This design problem is a 65-residue minibinder against a bacterial multidrug transporter, of which the sequence here may be a single domain.

Target sequence: MDMTKILYLGTHGTDDPTRASMPFHMALGAVEGGHAAEINLAGDAVVCIQDKIIESIKGVGMPSLKELMENILNEKVPIYI

Starting binder sequence: MKAELQLVAIDDKGNILEVYLVEDDDGNLYYVILKNGRPVVEVKAEDFADYNKSIYAKILDAEDQ

This is the structural model for those sequences.
């Protein structure tokens, strides 16, 4: 069973909670599905690595970005800047 | 109806994945996922977090026709 690796590009920060959260949410789904995921953050999305910033970020139909980030780190999904 | 791109991703086979947030004329919110420009998943936004794992089976495994 071949693993697929997916690279997710994040480009949005605090002014767009759904776009900010999407790379992390989709990456966790890939890991839960048995695939590999990596996240690349650019532009405004770089602020999403700050714990205080992500506590209040929640996208439509997704858990909070703080919860998503905790899971990303626990699963050791690479984050590149 | 309006659709706004939320995410672009690429897999290691060169497939391009795009996630759109779509609002229909009645105000219902959906996520639509495209693989190489073709819609492969449509899910209500309220179901998105619960549906996430099964979405990848449709995108990445044998459901690309």
């Amino acid at each position: 069973m071949d693993m697929t690796k997916i690279l997710y590009l994040g480009t949005h920060g605090t002014d767009d909670p759904t776009r900010a959260s999407m790379p992390f949410h989709m990456a966790l789904g890939a890991v839960e599905g048995g695939h590999a995921a990596e996240i690349n953050l650019a532009g405004d999305a770089v602020v999403c690595i700050q714990d205080k910033i992500i506590e209040s970020i929640k996208g439509v139909g997704m858990p909070s970005l703080k919860e998503l980030m905790e899971n990303i780190l626990n699963e050791k999904v690479p984050i590149y800047i | 109806m309006k659709a706004e791109l939320q995410l672009v991703a690429i897999d290691d086979k060169g497939n391009i994945l795009e996630v759109y947030l779509v609002e229909d004329d009645d105000g219902n919110l959906y996520y639509v996922i495209l693989k190489n420009g073709r819609p492969v998943v449509e899910v209500k936004a309220e179901d998105f977090a619960d549906y996430n794992k099964s979405i990848y089976a449709k995108i990445l495994d044998a459901e690309d026709q």

The structures and the binding outcomes below all come from computation; none has been measured in a laboratory.

### Round 1: positions 8, 31 and 49

Three replacements arrive together: Val8 to Thr, Tyr31 to Phe and Ala49 to Ser. Val8, on the binder's second strand, only grazes the target's Leu9. Tyr31, on strand four, lies against the target's Thr18 and Met22, and its side chain hydrogen-bonds to the backbone of Val60. Ala49, on the helix, makes a backbone hydrogen bond with the target's Gly61.

The trio is predicted to bind about as well as the starting design, which remains the working design. Thr8 gains a backbone hydrogen bond with Leu9, and Ser49 keeps the one with Gly61. Phe31 has no hydroxyl, so its hydrogen bond goes, but the ring still covers Thr18 and Met22 and now reaches Val60. Keeping the aromatic surface may offset the lost polar contact.

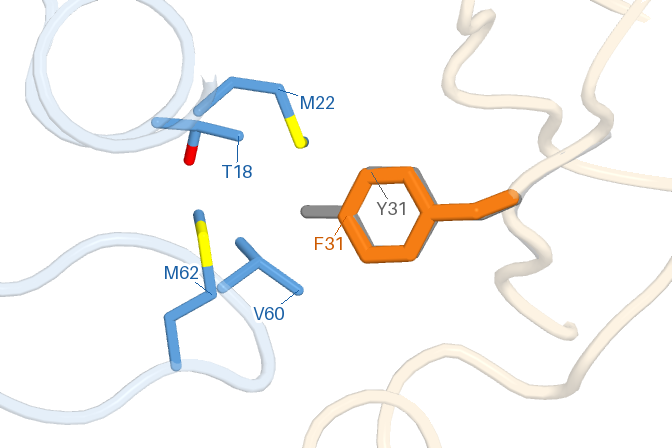
Tyr31 to Phe, with the old side chain in gray, the new one in orange and the target's Thr18, Met22, Val60 and Met62 in blue. Dashes in these pictures mark polar contacts in a single prediction; a bond that most other predictions lack is treated as absent in the text.

### Round 2: position 19

Val19 to Thr is tested alone. Val19 sits on the third strand, where its small greasy side chain rests on the target's Met22.

The model predicts no real change in binding, and the working design stands. Thr19 rests on Met22 just as valine did. The two side chains are close in size, which probably explains why a hydroxyl in place of a methyl matters so little here.

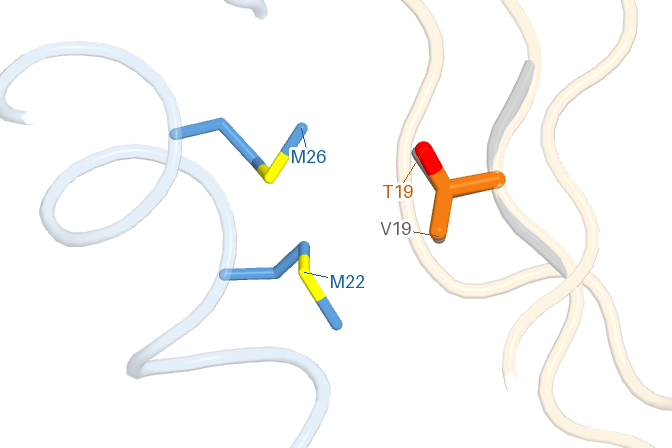
Val19 to Thr, shown beside the target's Met22 and Met26.

### Round 3: positions 4 and 5

Next come Glu4 to Gln and Leu5 to Val, neighbors on the first strand. Glu4 forms a salt bridge with the target's Arg19. Leu5 meets the same arginine through a backbone hydrogen bond.

This pair is predicted to bind neither better nor worse to any clear degree, so neither replacement is kept. Neutral Gln4 cannot form the salt bridge and hardly meets Arg19, while Val5 retains the backbone hydrogen bond. The salt bridge may add little net binding, since charged groups must give up water to pair.

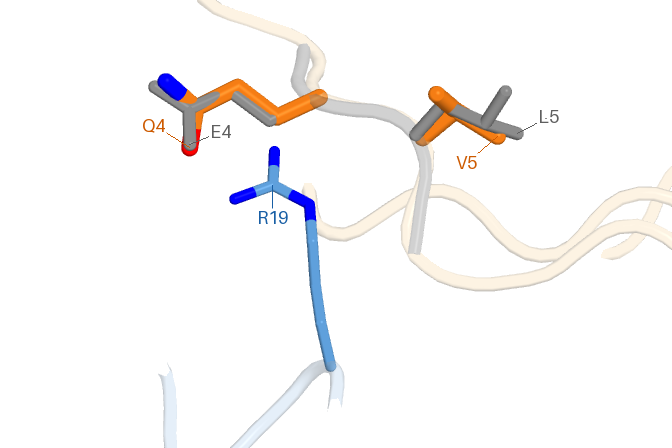
Glu4 to Gln and Leu5 to Val, near the target's Arg19.

### Round 4: positions 4, 6 and 21

Here the replacements are Glu4 to Tyr, Gln6 to Met and Leu21 to Phe. Glu4 again starts from its salt bridge with the target's Arg19. Gln6, in a loop, lies along Arg19 and Met22. Leu21, on strand three, has no steady contact with the target.

Predicted binding is once more about level, and the working design is unchanged. Tyr4 loses the salt bridge and is left with a marginal touch on Arg19. Met6 extends its contact to Thr18, and Phe21 reaches Val60. The added hydrophobic contact might be balancing the lost charge pair, though the combination cannot show that.

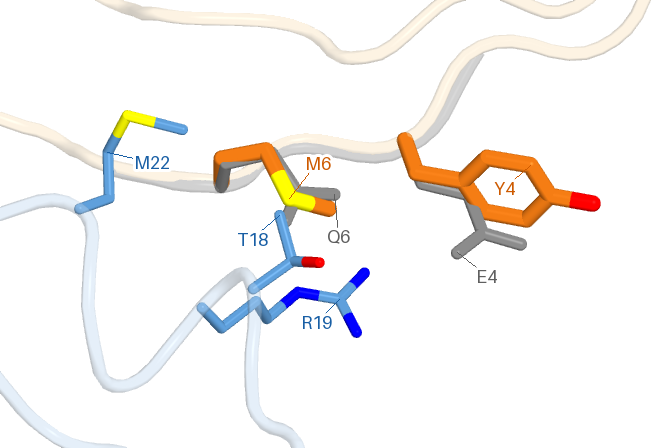
Glu4 to Tyr and Gln6 to Met, with the target's Thr18, Arg19 and Met22.

### Round 5: positions 4, 17 and 48

Glu4 to Asp, Leu17 to Gln and Phe48 to Leu are made together. Glu4 holds its salt bridge to the target's Arg19, and Leu17, on strand three, just brushes Ile6. Phe48, on the helix, nestles among the target's Met22, His25, Met26 and Met62.

The triple change is predicted to bind about as well as the working design, which is retained. Asp4 keeps the negative charge but is one carbon shorter, a likely reason the salt bridge is lost. Gln17 still makes only glancing contact, now with Ile6 and Tyr8. Leu48 gives up Met26 but stays against the other three residues, as a smaller hydrophobic side chain plausibly would.

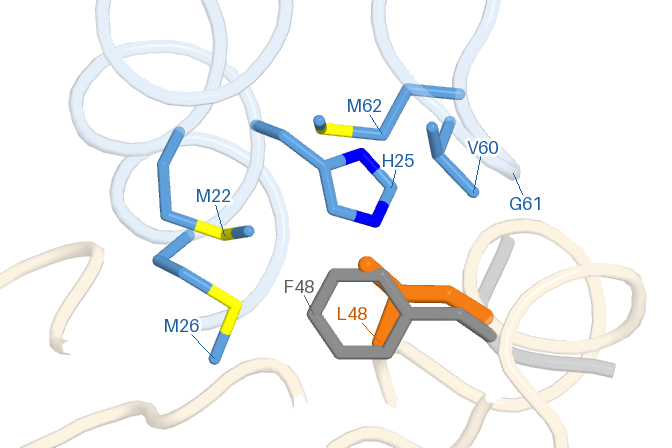
Phe48 to Leu, surrounded by target residues including Met22, His25, Met26 and Met62.

### Round 6: position 56

A single replacement, Tyr56 to Ile, falls on the helix. Tyr56 is a busy residue: it lies against the target's Ile6, Met26, Gly29 and Ala30, and its side chain hydrogen-bonds to Tyr8 and to the backbone of Met26.

The effect is large: the isoleucine version is predicted to bind far better, and Ile56 enters the working design. On paper it makes fewer contacts, keeping Met26, Gly29 and Ala30 but losing Ile6 and both hydrogen bonds. Elsewhere, the binder's Asp12 now touches Thr4. The contact list does not explain so large a gain; one possibility is that a smaller side chain fits this spot with less strain.

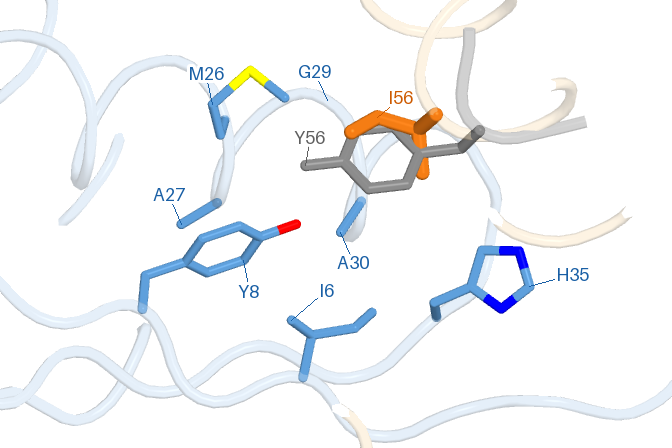
Tyr56 to Ile, with target residues including Tyr8, Met26, Gly29 and Ala30.

### Round 7: positions 12 and 53

Asp12 to Gln and Lys53 to Leu are added to the Ile56 design. Asp12, in a loop, touches the target's Thr4 and Lys5, shares a backbone hydrogen bond with Lys5, and makes another from its side chain to Lys5's backbone. Lys53, on the helix, lies beside Glu32 and Gly33.

The double replacement is predicted to bind worse and is dropped. Gln12 preserves all of Asp12's listed contacts, but it no longer carries a negative charge near Lys5. Leu53 keeps Glu32 and loses Gly33, along with the positive charge that suits Glu32. Either lost charge could contribute, and the round cannot separate them.

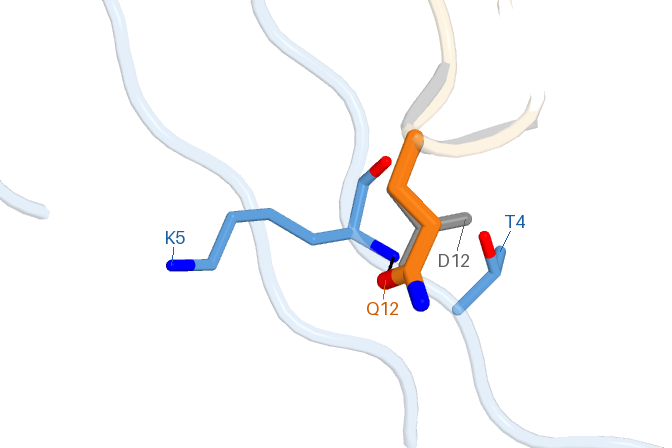
Asp12 to Gln, beside the target's Thr4 and Lys5.

### Round 8: positions 4, 45 and 53

This round combines Glu4 to Lys, Ala45 to Leu and Lys53 to Glu. Glu4 bridges to the target's Arg19, Ala45 on the helix skims Val60 and Gly61, and Lys53 sits against Glu32 and Gly33.

Predicted binding falls sharply, and all three are discarded. Lys4 no longer pairs with Arg19, and Leu45 gains firmer contact with Val60. Glu53 remains next to Glu32, now placing two negative charges close together, while Ile56 loses Met26. Charge repulsion at positions 4 and 53 is a reasonable suspect, but the bulkier Leu45 could also be involved.

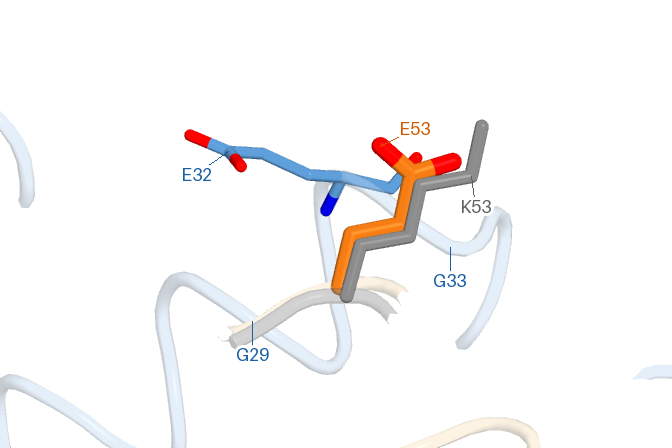
Lys53 to Glu, near the target's Gly29, Glu32 and Gly33.

### Round 9: position 7

Leu7 to Ala is tried alone. Leu7 sits in a loop and fills a greasy patch formed by the target's Tyr8, Met22, Pro23 and Met26.

Alanine here is predicted to bind worse, so leucine stays. Ala7 reaches only Met22. The binder's Val19 picks up Met26, yet Gln6 loses Met22 and Phe48 loses Met26. With nothing else changed, the replacement itself accounts for the drop, most likely because the shorter side chain leaves hydrophobic surface uncovered.

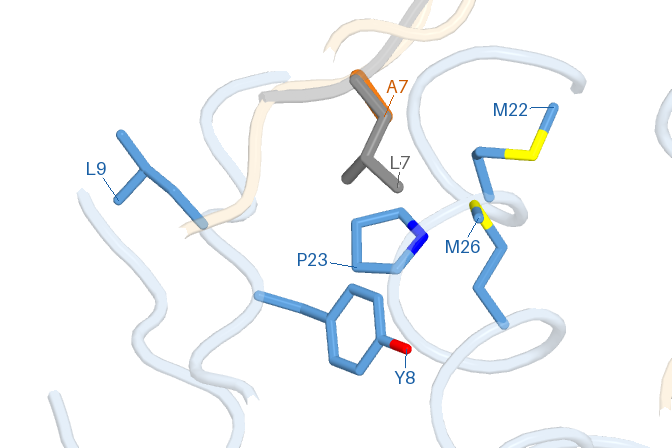
Leu7 to Ala, with the target's Tyr8, Leu9, Met22, Pro23 and Met26.

### Round 10: positions 3, 4 and 57

The three replacements are Ala3 to Ile, Glu4 to Tyr and Ala57 to Ser. Only Glu4 has a steady partner, the target's Arg19; Ala3 on strand one and Ala57 on the helix have none.

Together they are predicted to bind worse, and the working design holds. Tyr4 loses the salt bridge, Gln6 also lets go of Arg19, and positions 3 and 57 still make no steady contact. Weaker engagement of Arg19 may be part of the cause, but Tyr4 was tolerated in an earlier combination, so it cannot be blamed with confidence.

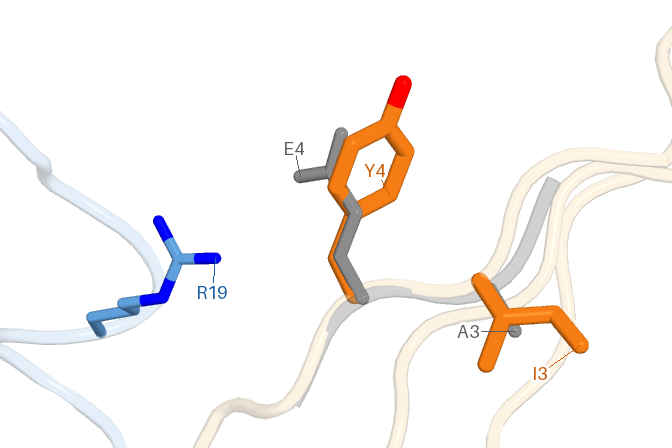
Ala3 to Ile and Glu4 to Tyr, with the target's Arg19.

### Round 11: positions 19 and 50

Val19 to Pro is paired with Asp50 to Lys. Val19 rests on the target's Met22 from strand three. Asp50, on the helix, has no steady contact with the target.

The pair is predicted to bind better, and both replacements join the working design. Pro19 covers Met26 as well as Met22. Lys50 still touches nothing steadily, though nearby Asn52 gains a hydrogen bond to His25, and Leu7 exchanges Met26 for Leu9. Broader hydrophobic contact from proline is a plausible contributor; Lys50's share is unknown.

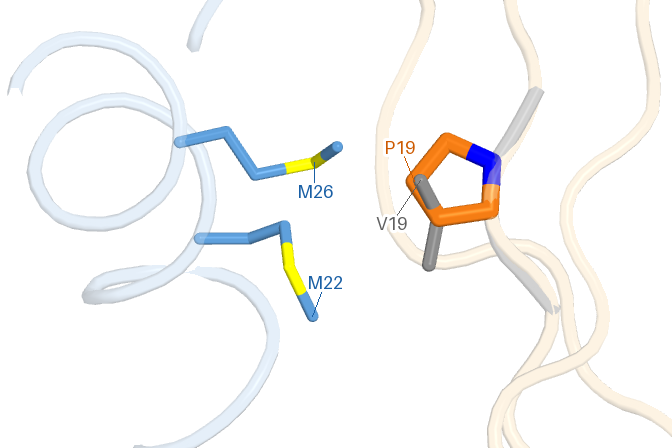
Val19 to Pro, against the target's Met22 and Met26.

### Round 12: positions 31 and 45

Now Tyr31 to Asn and Ala45 to Asn are introduced. Tyr31 lies on the target's Met22 and hydrogen-bonds through its side chain to the backbone of Val60. Ala45 merely skims Val60 and Gly61.

The outcome is a large predicted loss, and neither is kept. Asn31 hardly reaches Met22 and has no hydrogen bond to Val60, while Asn45 touches its surroundings as lightly as alanine did. Contacts at Leu7 and Leu21 also thin out. Losing the aromatic ring at 31 is a likely factor, although Asn45 came along with it.

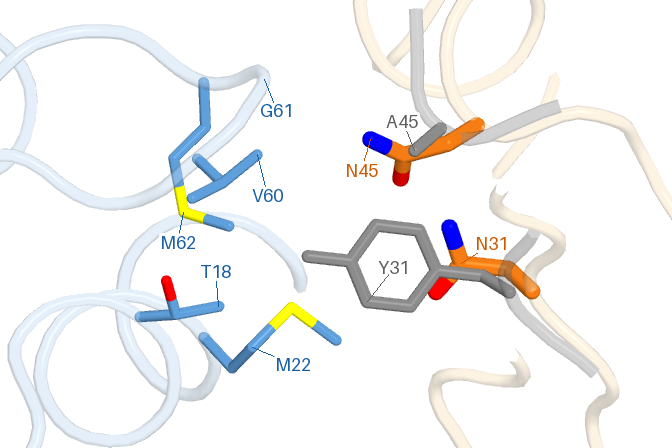
Tyr31 to Asn and Ala45 to Asn, with target residues including Met22, Val60 and Gly61.

### Round 13: position 8

Val8 to Thr returns, this time alone. In the current working design, Val8 shares a backbone hydrogen bond with the target's Leu9.

The threonine version is predicted to bind about equally well, and valine stays for now. Thr8 makes the same backbone hydrogen bond. Because that contact does not depend on the side chain, and the two residues are similar in size, a neutral result makes sense.

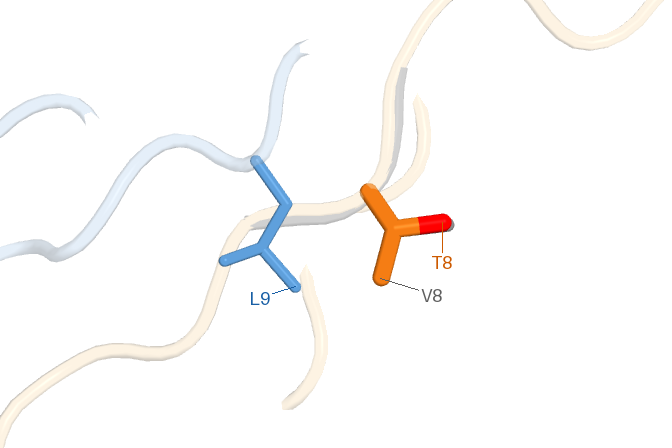
Val8 to Thr, beside the target's Leu9.

### Round 14: positions 5, 8 and 54

Val8 to Thr appears again, now with Leu5 to His and Ser54 to Glu. Leu5 offers a backbone hydrogen bond to the target's Arg19, Val8 has its backbone link to Leu9, and Ser54, on the helix, makes no steady contact.

This set is predicted to bind better, and all three enter the working design. His5 and Thr8 keep their backbone hydrogen bonds, Thr8 also settles against Leu9, and Glu54 remains without a steady partner. Since Thr8 alone was neutral, the gain probably needs His5, Glu54 or both, but the contacts do not reveal how.

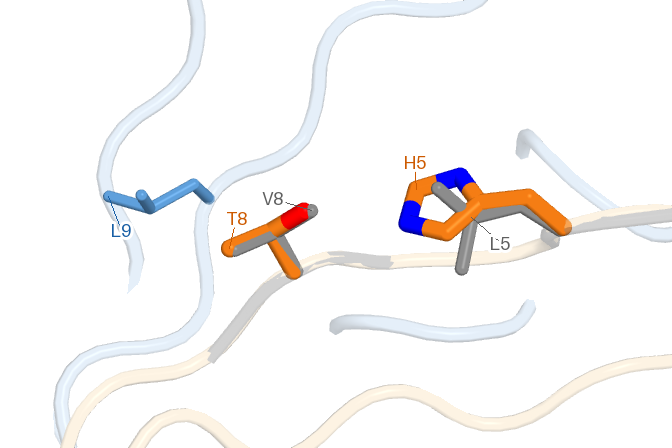
Leu5 to His and Val8 to Thr, near the target's Leu9.

### Round 15: positions 9, 19 and 31

Ala9 to Leu, Pro19 to Met and Tyr31 to Arg are made at once. Ala9, on strand two, sits against the target's Tyr8. Pro19 covers Met22 and Met26. Tyr31 touches Met22 and hydrogen-bonds to Val60's backbone.

Predicted binding is far worse, and the working design is left alone. Leu9 actually gains contact, reaching Ile6, Tyr8 and Met26, and Met19 holds both methionines. Arg31 still touches Met22 but loses the hydrogen bond to Val60. Replacing an aromatic ring with a charged, flexible chain may hurt, though extra bulk at position 9 is another candidate.

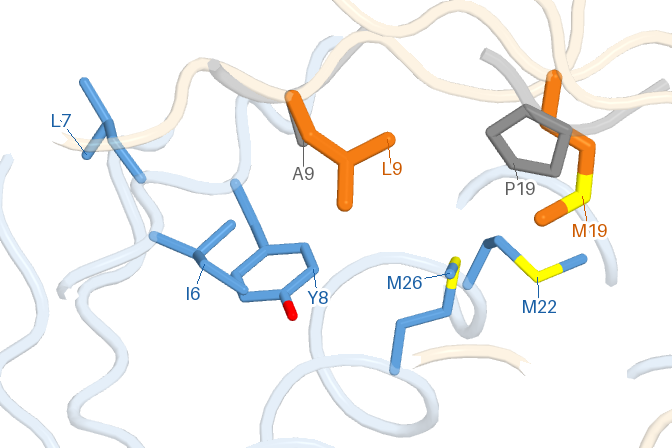
Ala9 to Leu and Pro19 to Met, with target residues including Ile6, Tyr8, Met22 and Met26.

### Round 16: positions 6, 8 and 56

Gln6 to Met, Thr8 back to Val and Ile56 to Gln form this set. Gln6 touches the target's Met22, Thr8 meets Leu9 by backbone hydrogen bond and side chain, and Ile56 rests on Met26, Gly29 and Ala30.

The result is predicted to be on a par with the working design, which is kept. Met6 adds Thr18 and Arg19, Val8 matches Thr8's contacts, and Gln56 touches the same three residues as isoleucine. Gln56 is also less bulky than tyrosine, in keeping with the idea that size matters here more than greasiness.

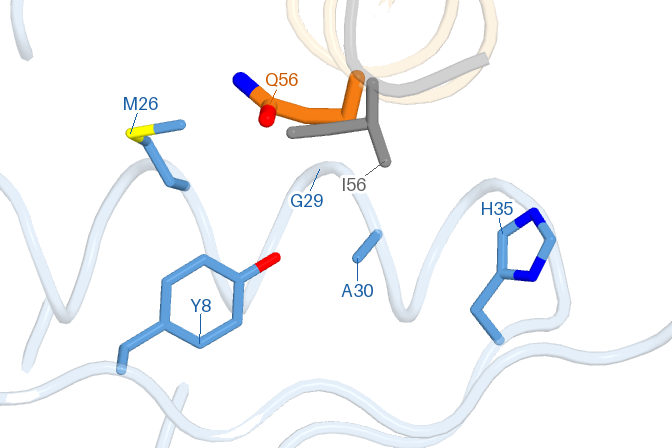
Ile56 to Gln, with target residues including Met26, Gly29 and Ala30.

### The final design

The best design overall is the one carried out of round 14, with His5, Thr8, Pro19, Lys50, Glu54 and Ile56. It is predicted to bind far better than the starting design.

Final binder sequence: MKAEHQLTAIDDKGNILEPYLVEDDDGNLYYVILKNGRPVVEVKAEDFAKYNKEIIAKILDAEDQ

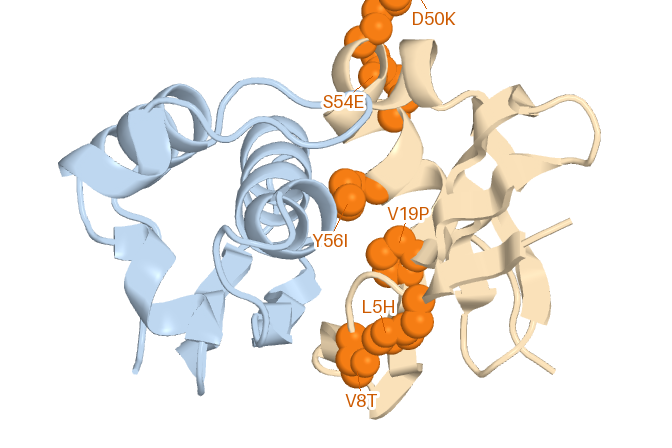
The whole final complex, with the target in pale blue, the binder in pale orange and the side chains that differ from the start as orange spheres.

### What this target wants from a binder

The predictions favor a binder that covers the target's greasy surface around Met22 and Met26. Leu7 has the clearest case, since trimming it to alanine alone lowers predicted binding. Position 48 wants a sizeable hydrophobic side chain; phenylalanine serves, and leucine was tolerated in a combination. At 19, valine and threonine look interchangeable, while proline came with a gain it shares with Lys50.

Position 56 favors something smaller than tyrosine beside the target's Gly29 and Ala30. Isoleucine brings the largest single improvement, and glutamine held level in company. Position 31 appears to want an aromatic ring: phenylalanine was tolerated, while asparagine and arginine each appeared in sets that fell sharply.

Along the edge, the backbone hydrogen bonds to the target's Leu7, Leu9 and Arg19 persist through many side-chain changes, so position 8 accepts valine or threonine. Charge deserves care. A lysine at 53 suits the target's Glu32, and both sets that removed it did worse, with glutamate in the poorer one. Keeping Asp12 near Lys5 is sensible but not proven separately. Glu4's salt bridge with Arg19 looks optional, though lysine there is a risk. The safest course is to avoid shrinking Leu7, losing the ring at 31, or placing like charges together.